Mutations in a minibinder against a Vairimorpha MAGE domain

The target was a MAGE domain-containing protein from Vairimorpha, possibly just one domain of the full protein.

Target sequence: MENNYGNFVRLLMYNHSKNITTKKADLKYAFKIQNKDIANLINYAKSKINLLGLELVGINKNKVVDPISSEKYSLRRLYPLESDKSSTVSDLDKKIIIVLFFIFLEGGQIGYVKLIYFCKKINLFKNDSLDDYLMFLKREKYINIFKLEDEMNVEFGYRYFLEYNEFDMLSFLE

Starting binder, 72 residues: MTEEELDEILIEIARFLLKVLDILEPMKSGESSEEMDEENRKLRRDIKRKVLRYQLRKLEFELEEEEEERRR

Predicted starting complex, target first:
């Protein structure tokens, strides 16, 4: 068994570059380790990932949790970049921010029809297709679109929790 | 408070946020002033206040709905 600790960090970084999560089950089979050994891997990876300005987090149903109690892992920025606070916002970034803000203000979930209504009331998309844009956001993992009791709903995708979580959203306004 | 009134408040907050984002995106060097920077900070503070007030009113609305359902 070669360096499992280093290989775990490399796997996290590789999956981060591909915008995918790392599953605990895959670690257990690939590294031939038990649940009790995973805490050591996580603590090691946290220290190394922090040196890169990143943070190791757990993902549970698109929410950020402690990685020790999670079945999935991902990385996010440990500190806001200067460009994130002072950069010019593109039209695409504005649309993402406003859509995510509507979901945020509705408590993390909004009806699809209601989201469309709000976007139209503020003229966010003008002549562009809002439906196509929301499918783009779903593909990019910023949102999930799902059916609940025969109605379409929109919730945060895991990429929101990595990039625009509740603290980052309010901090952007400061 | 009605659901329609909550929606109107939310729409107004989104309009203010969009104005702030529009100001930041086309920022021109040499046209920025201390007065523009202060106005931008005031707008951001206004949006933050409106968000917090909206969240409180939404919570109150949800509590009222829950009480009405229990009375049925």
């Amino acid at each position: 068994m070669e360096n499992n600790y280093g290989n775990f960090v490399r796997l996290l970084m590789y999956n981060h570059s591909k915008n995918i999560t790392t599953k605990k089950a895959d670690l257990k089979y690939a590294f031939k380790i038990q649940n009790k050994d995973i805490a050591n891997l996580i603590n090691y990876a946290k220290s190394k990932i922090n040196l890169l300005g990143l943070e190791l987090v757990g993902i549970n149903k698109n929410k950020v949790v402690d990685p020790i109690s999670s079945e999935k892992y991902s990385l996010r920025r440990l500190y806001p970049l200067e460009s994130d606070k002072s950069s010019t916002v593109s039209d695409l970034d504005k649309k993402i921010i406003i859509v995510l803000f509507f979901i945020f203000l509705e408590g993390g979930q909004i009806g699809y029809v209601k989201l469309i209504y709000f976007c139209k009331k503020i003229n966010l998309f003008k002549n562009d297709s809002l439906d196509d844009y929301l499918m783009f956001l779903k593909r990019e993992k910023y949102i999930n679109i799902f059916k609940l009791e025969d109605e379409m709903n929109v919730e945060f995708g895991y990429r929101y929790f990595l990039e625009y979580n509740e603290f980052d959203m309010l901090s952007f306004l400061e | 408070m009605t659901e329609e009134e909550l929606d109107e408040i939310l729409i107004e907050i989104a309009r203010f946020l969009l104005k702030v984002l529009d100001i930041l995106e086309p920022m021109k060097s040499g046209e920025s002033s201390e007065e523009m920077d202060e106005e931008n900070r005031k707008l951001r503070r206004d949006i933050k206040r409106k968000v917090l007030r909206y969240q409180l009113r939404k919570l109150e609305f949800e509590l009222e709905e829950e009480e009405e359902e229990r009375r049925r």

The site was mostly helical. Its hydrophobic residues included Ile97, Ile98, Phe101, Phe102, Leu105, Phe118 and Ile122, and its charged ones Lys94, Glu106, Lys114 and Lys121. The binder faced it with two helices, the first ending at Ser29. Below, residues numbered above 72 belong to the target and all others to the binder.

All structures and binding effects were computed rather than measured, and they may be mistaken. Each round was compared with the baseline, the best design up to that point.

Round 1. The variant with serine in place of Glu25 and phenylalanine in place of Lys58 was predicted to bind far less tightly than the baseline. Glu25, on the first helix, had formed a salt bridge with target Lys94, and Lys58, on the second, another with Glu106. No reliable complex emerged, perhaps because neither neutral replacement could pair with those charges. The starting design remained the baseline.

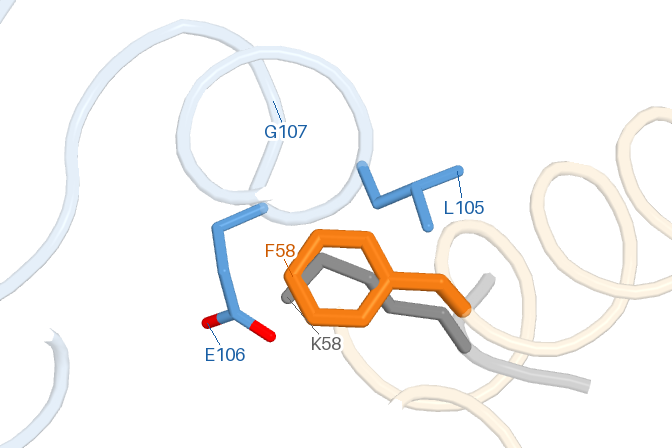
Phenylalanine in place of Lys58 near target Leu105, Glu106 and Gly107, with the old side chain gray, the new one orange and target residues blue. Throughout, dashed lines are the polar contacts of just the one model drawn; the text goes by what most predictions agree on, which may be fewer bonds.

Round 2. With tyrosine in place of Val20 and alanine in place of Val51, modelled binding was stronger. Val20 had lacked a steady contact, whereas tyrosine reached target Leu173. Val51 had rested against Phe101 and Leu105, which alanine only grazed. Binder Gln55 gained contact with Leu105 and a hydrogen bond to the Phe104 backbone, so the smaller residue may have let the second helix settle better. Both mutations were carried forward, their contributions unseparated.

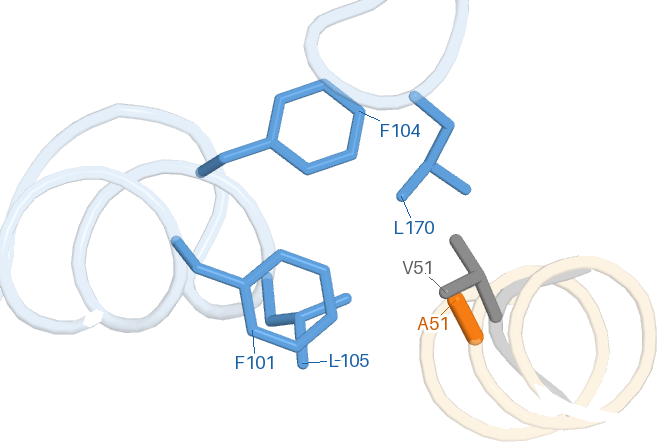
Alanine in place of Val51, with target Phe101, Phe104, Leu105 and Leu170.

Round 3. For asparagine in place of Asp7 and phenylalanine in place of Lys58, predicted affinity declined sharply. Asparagine still lay against target Phe118 but lost the salt bridge to Lys114. Phenylalanine likewise touched Glu106 without pairing with its charge. Since the packing survived, the lost charges were the likely cause. Neither mutation was kept.

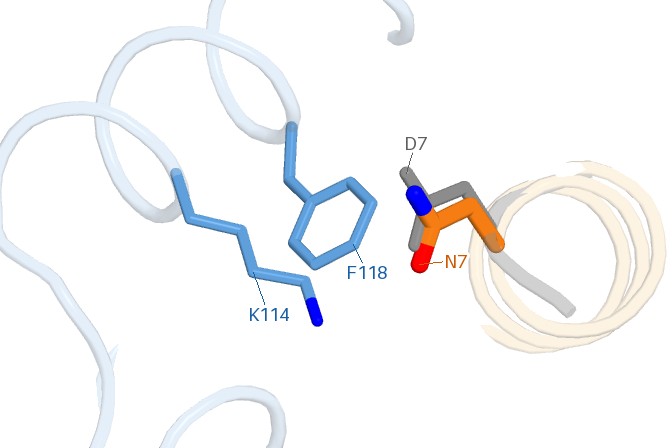
Asparagine in place of Asp7, with target Lys114 and Phe118.

Round 4. Phenylalanine in place of Leu21 and tyrosine in place of Ile47 gave a much weaker predicted binder. Phenylalanine met the same target residues as leucine had: Lys94, Ile97 and Ile98. Tyrosine lost isoleucine's light touch on Phe101 and Leu173, while binder Arg44 and Lys48 lost contacts with Leu173 and Leu170, respectively. The bulky rings may have displaced the second helix. The baseline stood.

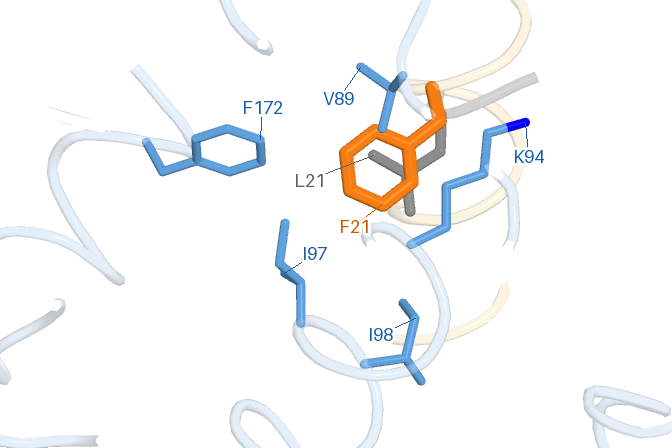
Phenylalanine in place of Leu21, with target Val89, Lys94, Ile97, Ile98 and Phe172.

Round 5. Computationally, the binder carrying tyrosine in place of Asp7 and tryptophan in place of Ile11 bound far less favorably. The original residues, a helical turn apart, had both leaned on target Phe118, with Asp7 also pairing with Lys114 and Ile11 touching Lys121. The variant could not be placed with confidence, possibly because two large rings crowded this patch and removed a charge. It was discarded.

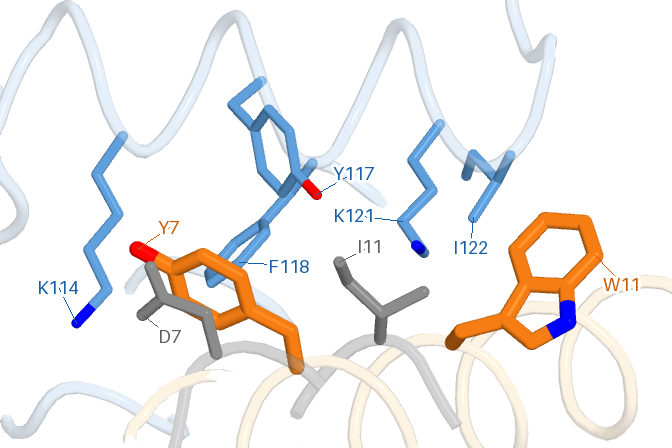
Tryptophan in place of Ile11 and tyrosine in place of Asp7, with target Lys114, Tyr117, Phe118, Lys121 and Ile122.

Round 6. The variant with serine in place of Leu17 and tyrosine in place of Lys58 was expected to bind much less tightly. Leu17 had covered target Ile98 and Phe101, a hydrophobic surface for which small, polar serine seemed a poor match. Tyrosine could not reproduce the salt bridge to Glu106. No dependable binding arrangement was found, and the baseline was retained.

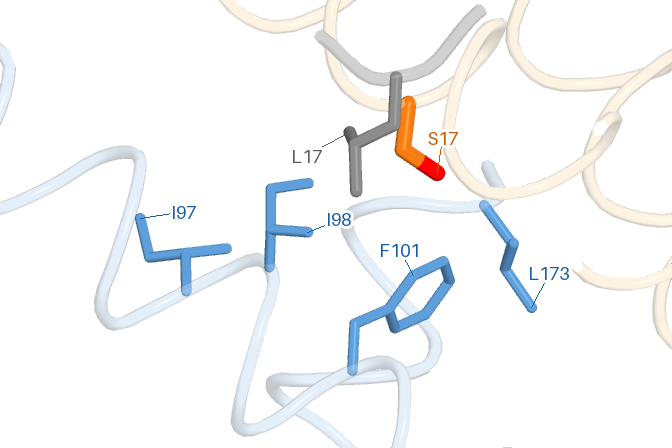
Serine in place of Leu17, with target Ile97, Ile98, Phe101 and Leu173.

Round 7. With serine in place of Lys28 and valine in place of Ile47, modelled binding was weaker. Lys28, near the end of the first helix, had brushed target Thr88, and serine made no steady contact. Valine rested on Leu173, which isoleucine had only grazed along with Phe101. These small changes did not explain the decline. Both mutations were dropped.

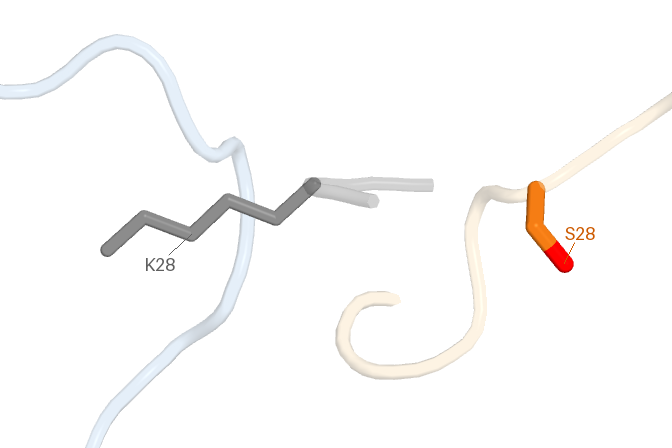
Serine in place of Lys28, with the old binder laid onto the new pose and no target residue near enough to draw.

Round 8. For methionine in place of Leu17 and valine in place of Tyr54, predicted affinity fell steeply. Methionine preserved the hydrophobic character that had faced target Ile98 and Phe101, though with a different shape. Valine had neither the ring that Tyr54 laid on Leu105 nor the hydroxyl to hydrogen-bond with Glu106. Either change might account for the absence of a credible complex. The baseline was unchanged.

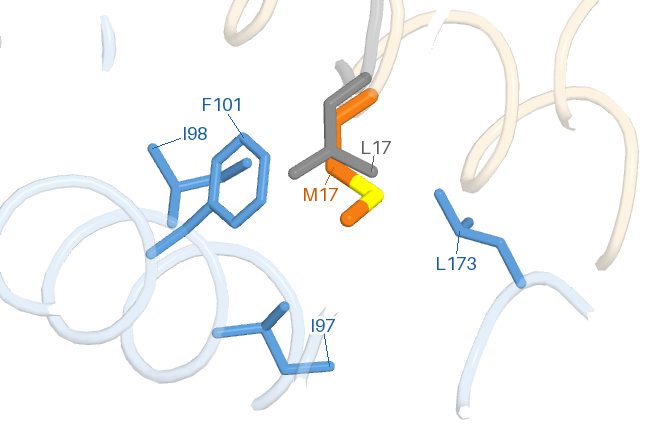
Methionine in place of Leu17, with target Ile97, Ile98, Phe101 and Leu173.

Round 9. Arginine in place of Leu24 and leucine in place of Ile47 gave a stronger predicted binder. Arginine traded leucine's packing against target Val89 for glancing contacts with Val89, Leu173 and Glu174. Leu47 settled against Leu173, while binder Ala14 and Arg15 lost their packing on Ile122. Valine had also reached Leu173 in round 7, so that contact alone could not explain the gain. Both mutations entered the baseline.

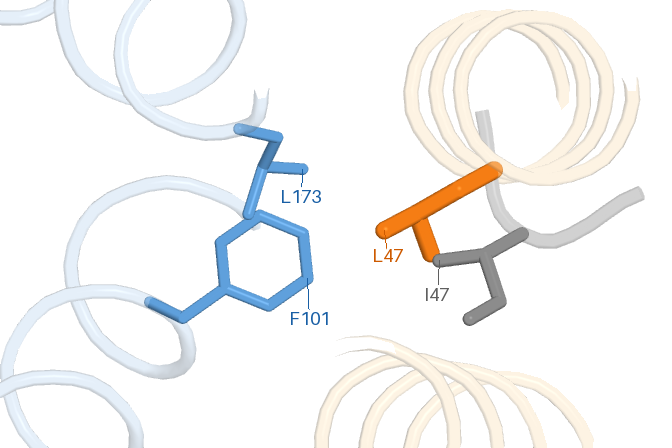
Leucine in place of Ile47, with target Phe101 and Leu173.

Round 10. Computationally, the binder carrying isoleucine in place of Arg15 and phenylalanine in place of Glu25 bound much less favorably. Isoleucine lost arginine's hydrogen bond to the backbone of target Lys121 and merely skimmed Ile122. Phenylalanine reached Val89 and Phe172, but its link to Lys94 was a backbone hydrogen bond instead of a salt bridge. The added packing apparently did not make up for the lost polar interactions, and neither mutation was kept.

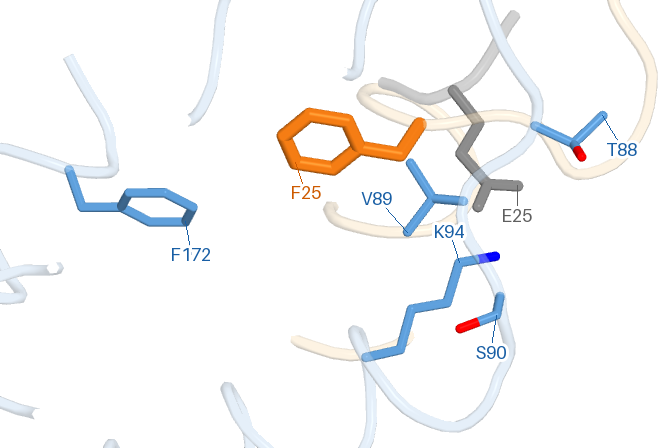
Phenylalanine in place of Glu25, with target Thr88, Val89, Ser90, Lys94 and Phe172.

Round 11. The variant with glycine in place of Leu17 and tyrosine in place of Leu21 was predicted to bind far less tightly. Leu17 had contacted target Ile98, Phe101 and Leu173, and Leu21 had contacted Ile97. Glycine removed a side chain and tends to destabilize helices, while tyrosine may have been too bulky. The model offered no trustworthy placement, and the baseline stayed.

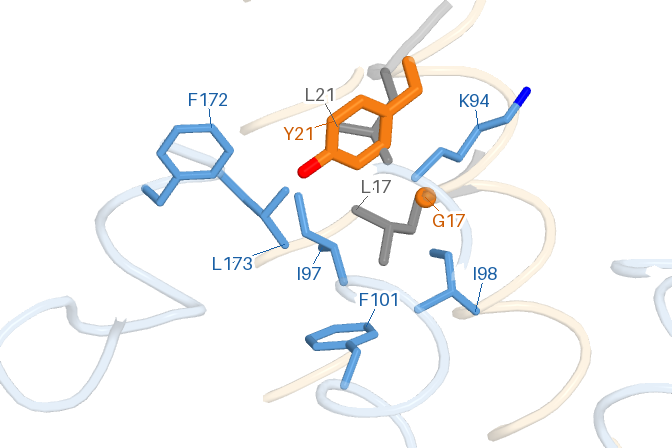
Tyrosine in place of Leu21 and glycine in place of Leu17, with target Lys94, Ile97, Ile98, Phe101, Phe172 and Leu173.

Round 12. With glutamate in place of both Ser29 and Gly30, modelled binding was weaker. Neither position held a steady target contact before or after, and binder Ala14 and Arg15 actually regained Ile122. The contacts therefore gave no explanation, although the loop leaving the first helix may have benefited from glycine's flexibility. The pair was set aside.

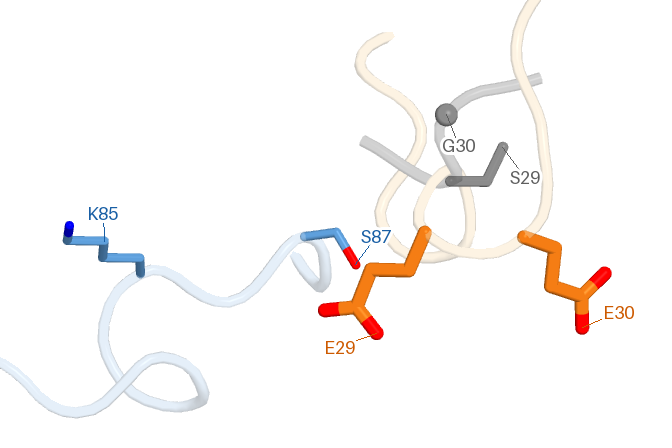
Glutamate in place of Ser29 and Gly30, with target Lys85 and Ser87.

Round 13. For phenylalanine in place of Leu21 and aspartate in place of Ala51, predicted affinity dropped greatly. Leu21 had sat against target Ile97, and Ala51 had lain just within reach of Phe101, Leu105 and Leu170. No convincing complex formed. A charge beside those hydrophobic residues was probably costly, and the ring at 21 may have added crowding. Neither was adopted.

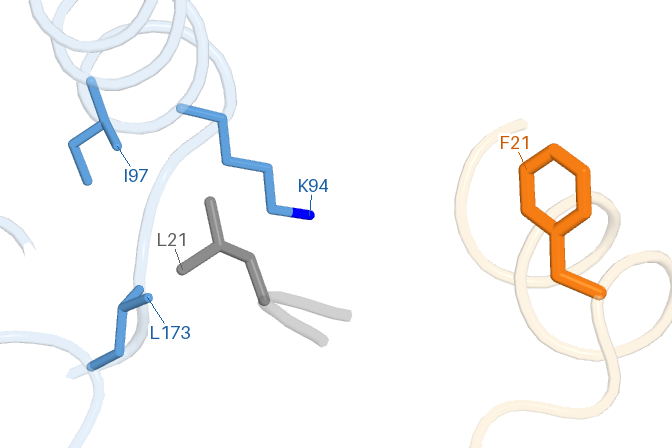
Phenylalanine in place of Leu21, with the variant laid onto the earlier design's pose beside target Lys94, Ile97 and Leu173.

Round 14. Tyrosine in place of Ser29 and phenylalanine in place of Lys48 gave a weaker predicted binder. Position 29 still made no steady contact. Lys48 had touched target Leu170 and paired with Glu174, whereas phenylalanine lay against Met169 and Glu174 with no salt bridge. That loss, along with binder Tyr20 leaving Leu173, may have caused the decline. The baseline held.

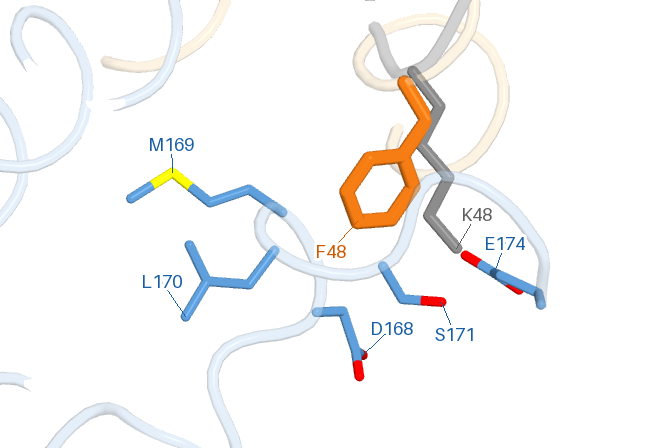
Phenylalanine in place of Lys48, with target Asp168, Met169, Leu170, Ser171 and Glu174.

Round 15. Computationally, the binder carrying leucine in place of Ile11 and threonine in place of Ile13 bound more favorably. Leu11 kept the contacts with target Phe118 and Lys121, and Thr13 kept Phe101 while adding Leu105. Binder Leu18 gained Ile122 and Lys28 gained Lys85, though Leu17 lost Ile98. The modest changes in shape may have reseated the first helix. Both mutations were carried forward.

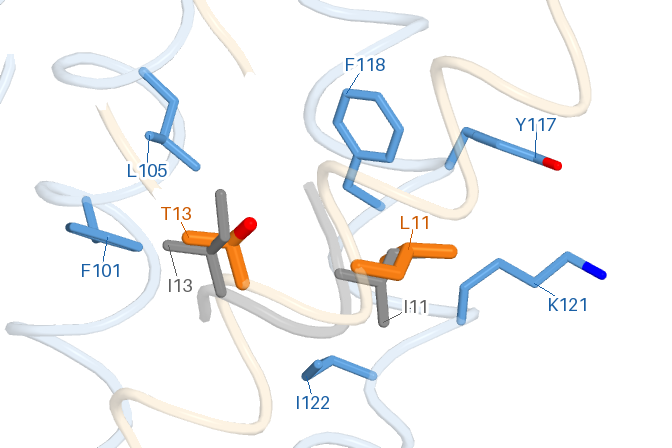
Leucine in place of Ile11 and threonine in place of Ile13, with target Phe101, Leu105, Tyr117, Phe118, Lys121 and Ile122.

Round 16. The variant with phenylalanine in place of Leu10 and tyrosine in place of Ala14 was expected to bind much less tightly. Phenylalanine retained target Phe102, Leu105 and Phe118 but lost Glu106. Tyrosine added Ile122 to alanine's contacts with Ile98 and Phe102. Meanwhile binder Glu3 lost Lys114, Arg15 lost Lys121 and Leu18 lost Ile122, suggesting that the extra bulk shifted the helix. The variant was discarded.

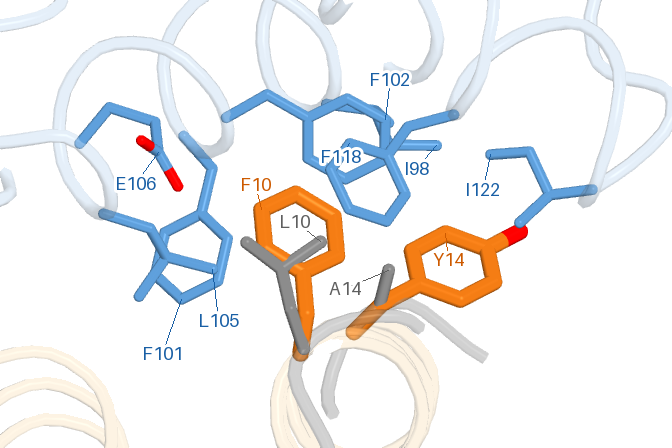
Phenylalanine in place of Leu10 and tyrosine in place of Ala14, with target Ile98, Phe101, Phe102, Leu105, Glu106, Phe118 and Ile122.

Round 17. With phenylalanine in place of Leu10 and methionine in place of Arg44, modelled binding was about as strong as the baseline's. Phenylalanine kept all of leucine's partners. Methionine gave up a salt bridge to target Asp168 and lay against Glu174. Binder Glu3 and Asp7 lost their bridges to Lys114, and Arg15 its hydrogen bond, so those links appeared dispensable here. The result pointed toward Tyr14 as the main problem in round 16. The baseline was kept.

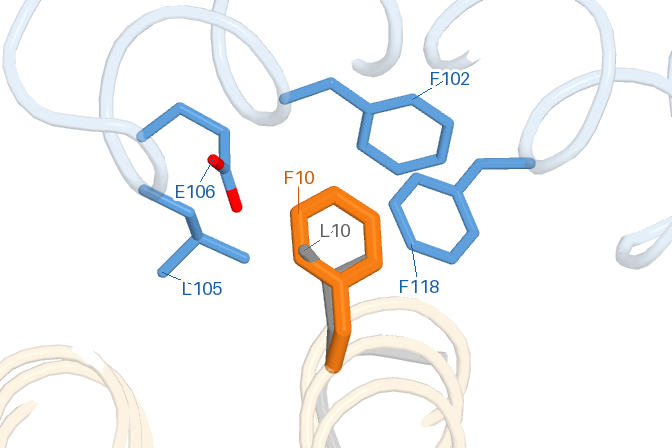
Phenylalanine in place of Leu10, with target Phe102, Leu105, Glu106 and Phe118.

Round 18. For tyrosine in place of Ala14 and arginine in place of Lys28, predicted affinity declined sharply. Tyrosine added target Phe101, Ile122 and a hydrogen bond to the Ile98 backbone. Arginine only skimmed the stretch from Asp84 to Ser86, where lysine had rested on Lys85. Binder Glu3 lost Lys114, Leu10 lost Glu106 and Thr13 lost Phe101. Tyrosine again seemed to gain contacts at the expense of its neighbors, and neither mutation was kept.

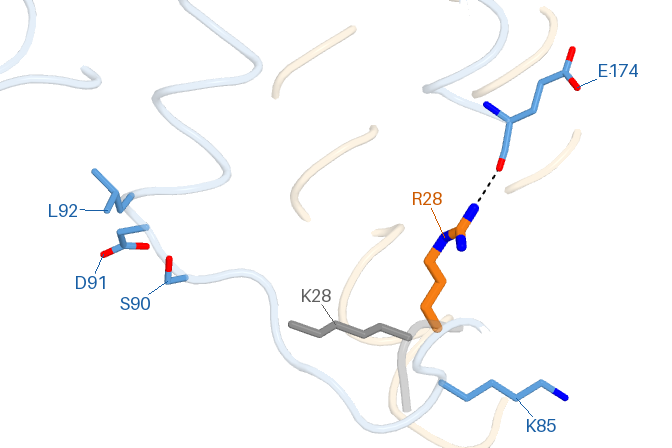
Arginine in place of Lys28, with target Lys85, Ser90, Asp91, Leu92 and Glu174.

The best design was the one from round 15, which had a confidently modelled interface and was predicted to bind far better than the start. Its new residues were Leu11, Thr13, Tyr20, Arg24, Leu47 and Ala51.

Final sequence: MTEEELDEILLETARFLLKYLDIREPMKSGESSEEMDEENRKLRRDLKRKALRYQLRKLEFELEEEEEERRR

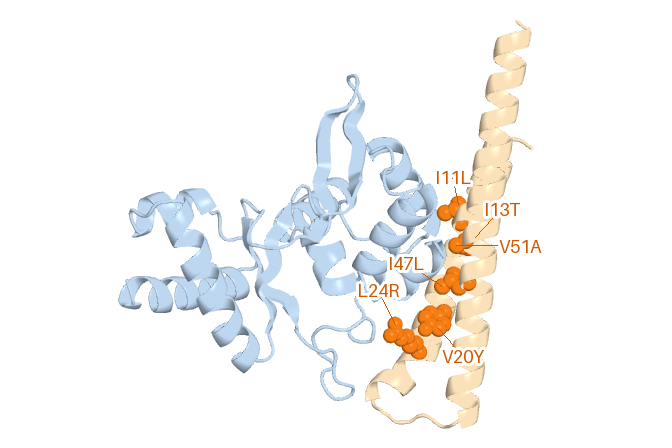
The final complex, with the target pale blue, the binder pale orange and side chains that differ from the start shown as orange spheres.

Because mutations came in pairs, preferences at single positions remained inferences. The predictions favored a first helix presenting small and medium-sized side chains to the target's hydrophobic surface. Leu10 and Leu11 covered Phe118, Thr13 and Leu17 met Phe101, Ala14 fitted against Ile98 and Phe102, Leu18 spanned Ile98 and Ile122, and Leu21 sat on Ile97. On the second helix, they favored a small residue at 51, which ended against Phe172, and tyrosine at 54 to cover Leu105 and hydrogen-bond to Glu106, with Gln55 bonding to the Phe104 backbone.

Around this core, the predictions favored complementary charges: lysine at 58 for target Glu106, acids at 22 and 25 near Lys94, and acids at 3 and 7 for Lys114, although one variant lost the Lys114 bridges at no evident cost. They weighed against aromatic rings at 14 and 21, aspartate at 51, and replacing Leu17, Glu25 or Lys58, with phenylalanine at 10 apparently tolerated. Overall, they favored side chains that fitted without disturbing their neighbors over larger ones that simply touched more of the target.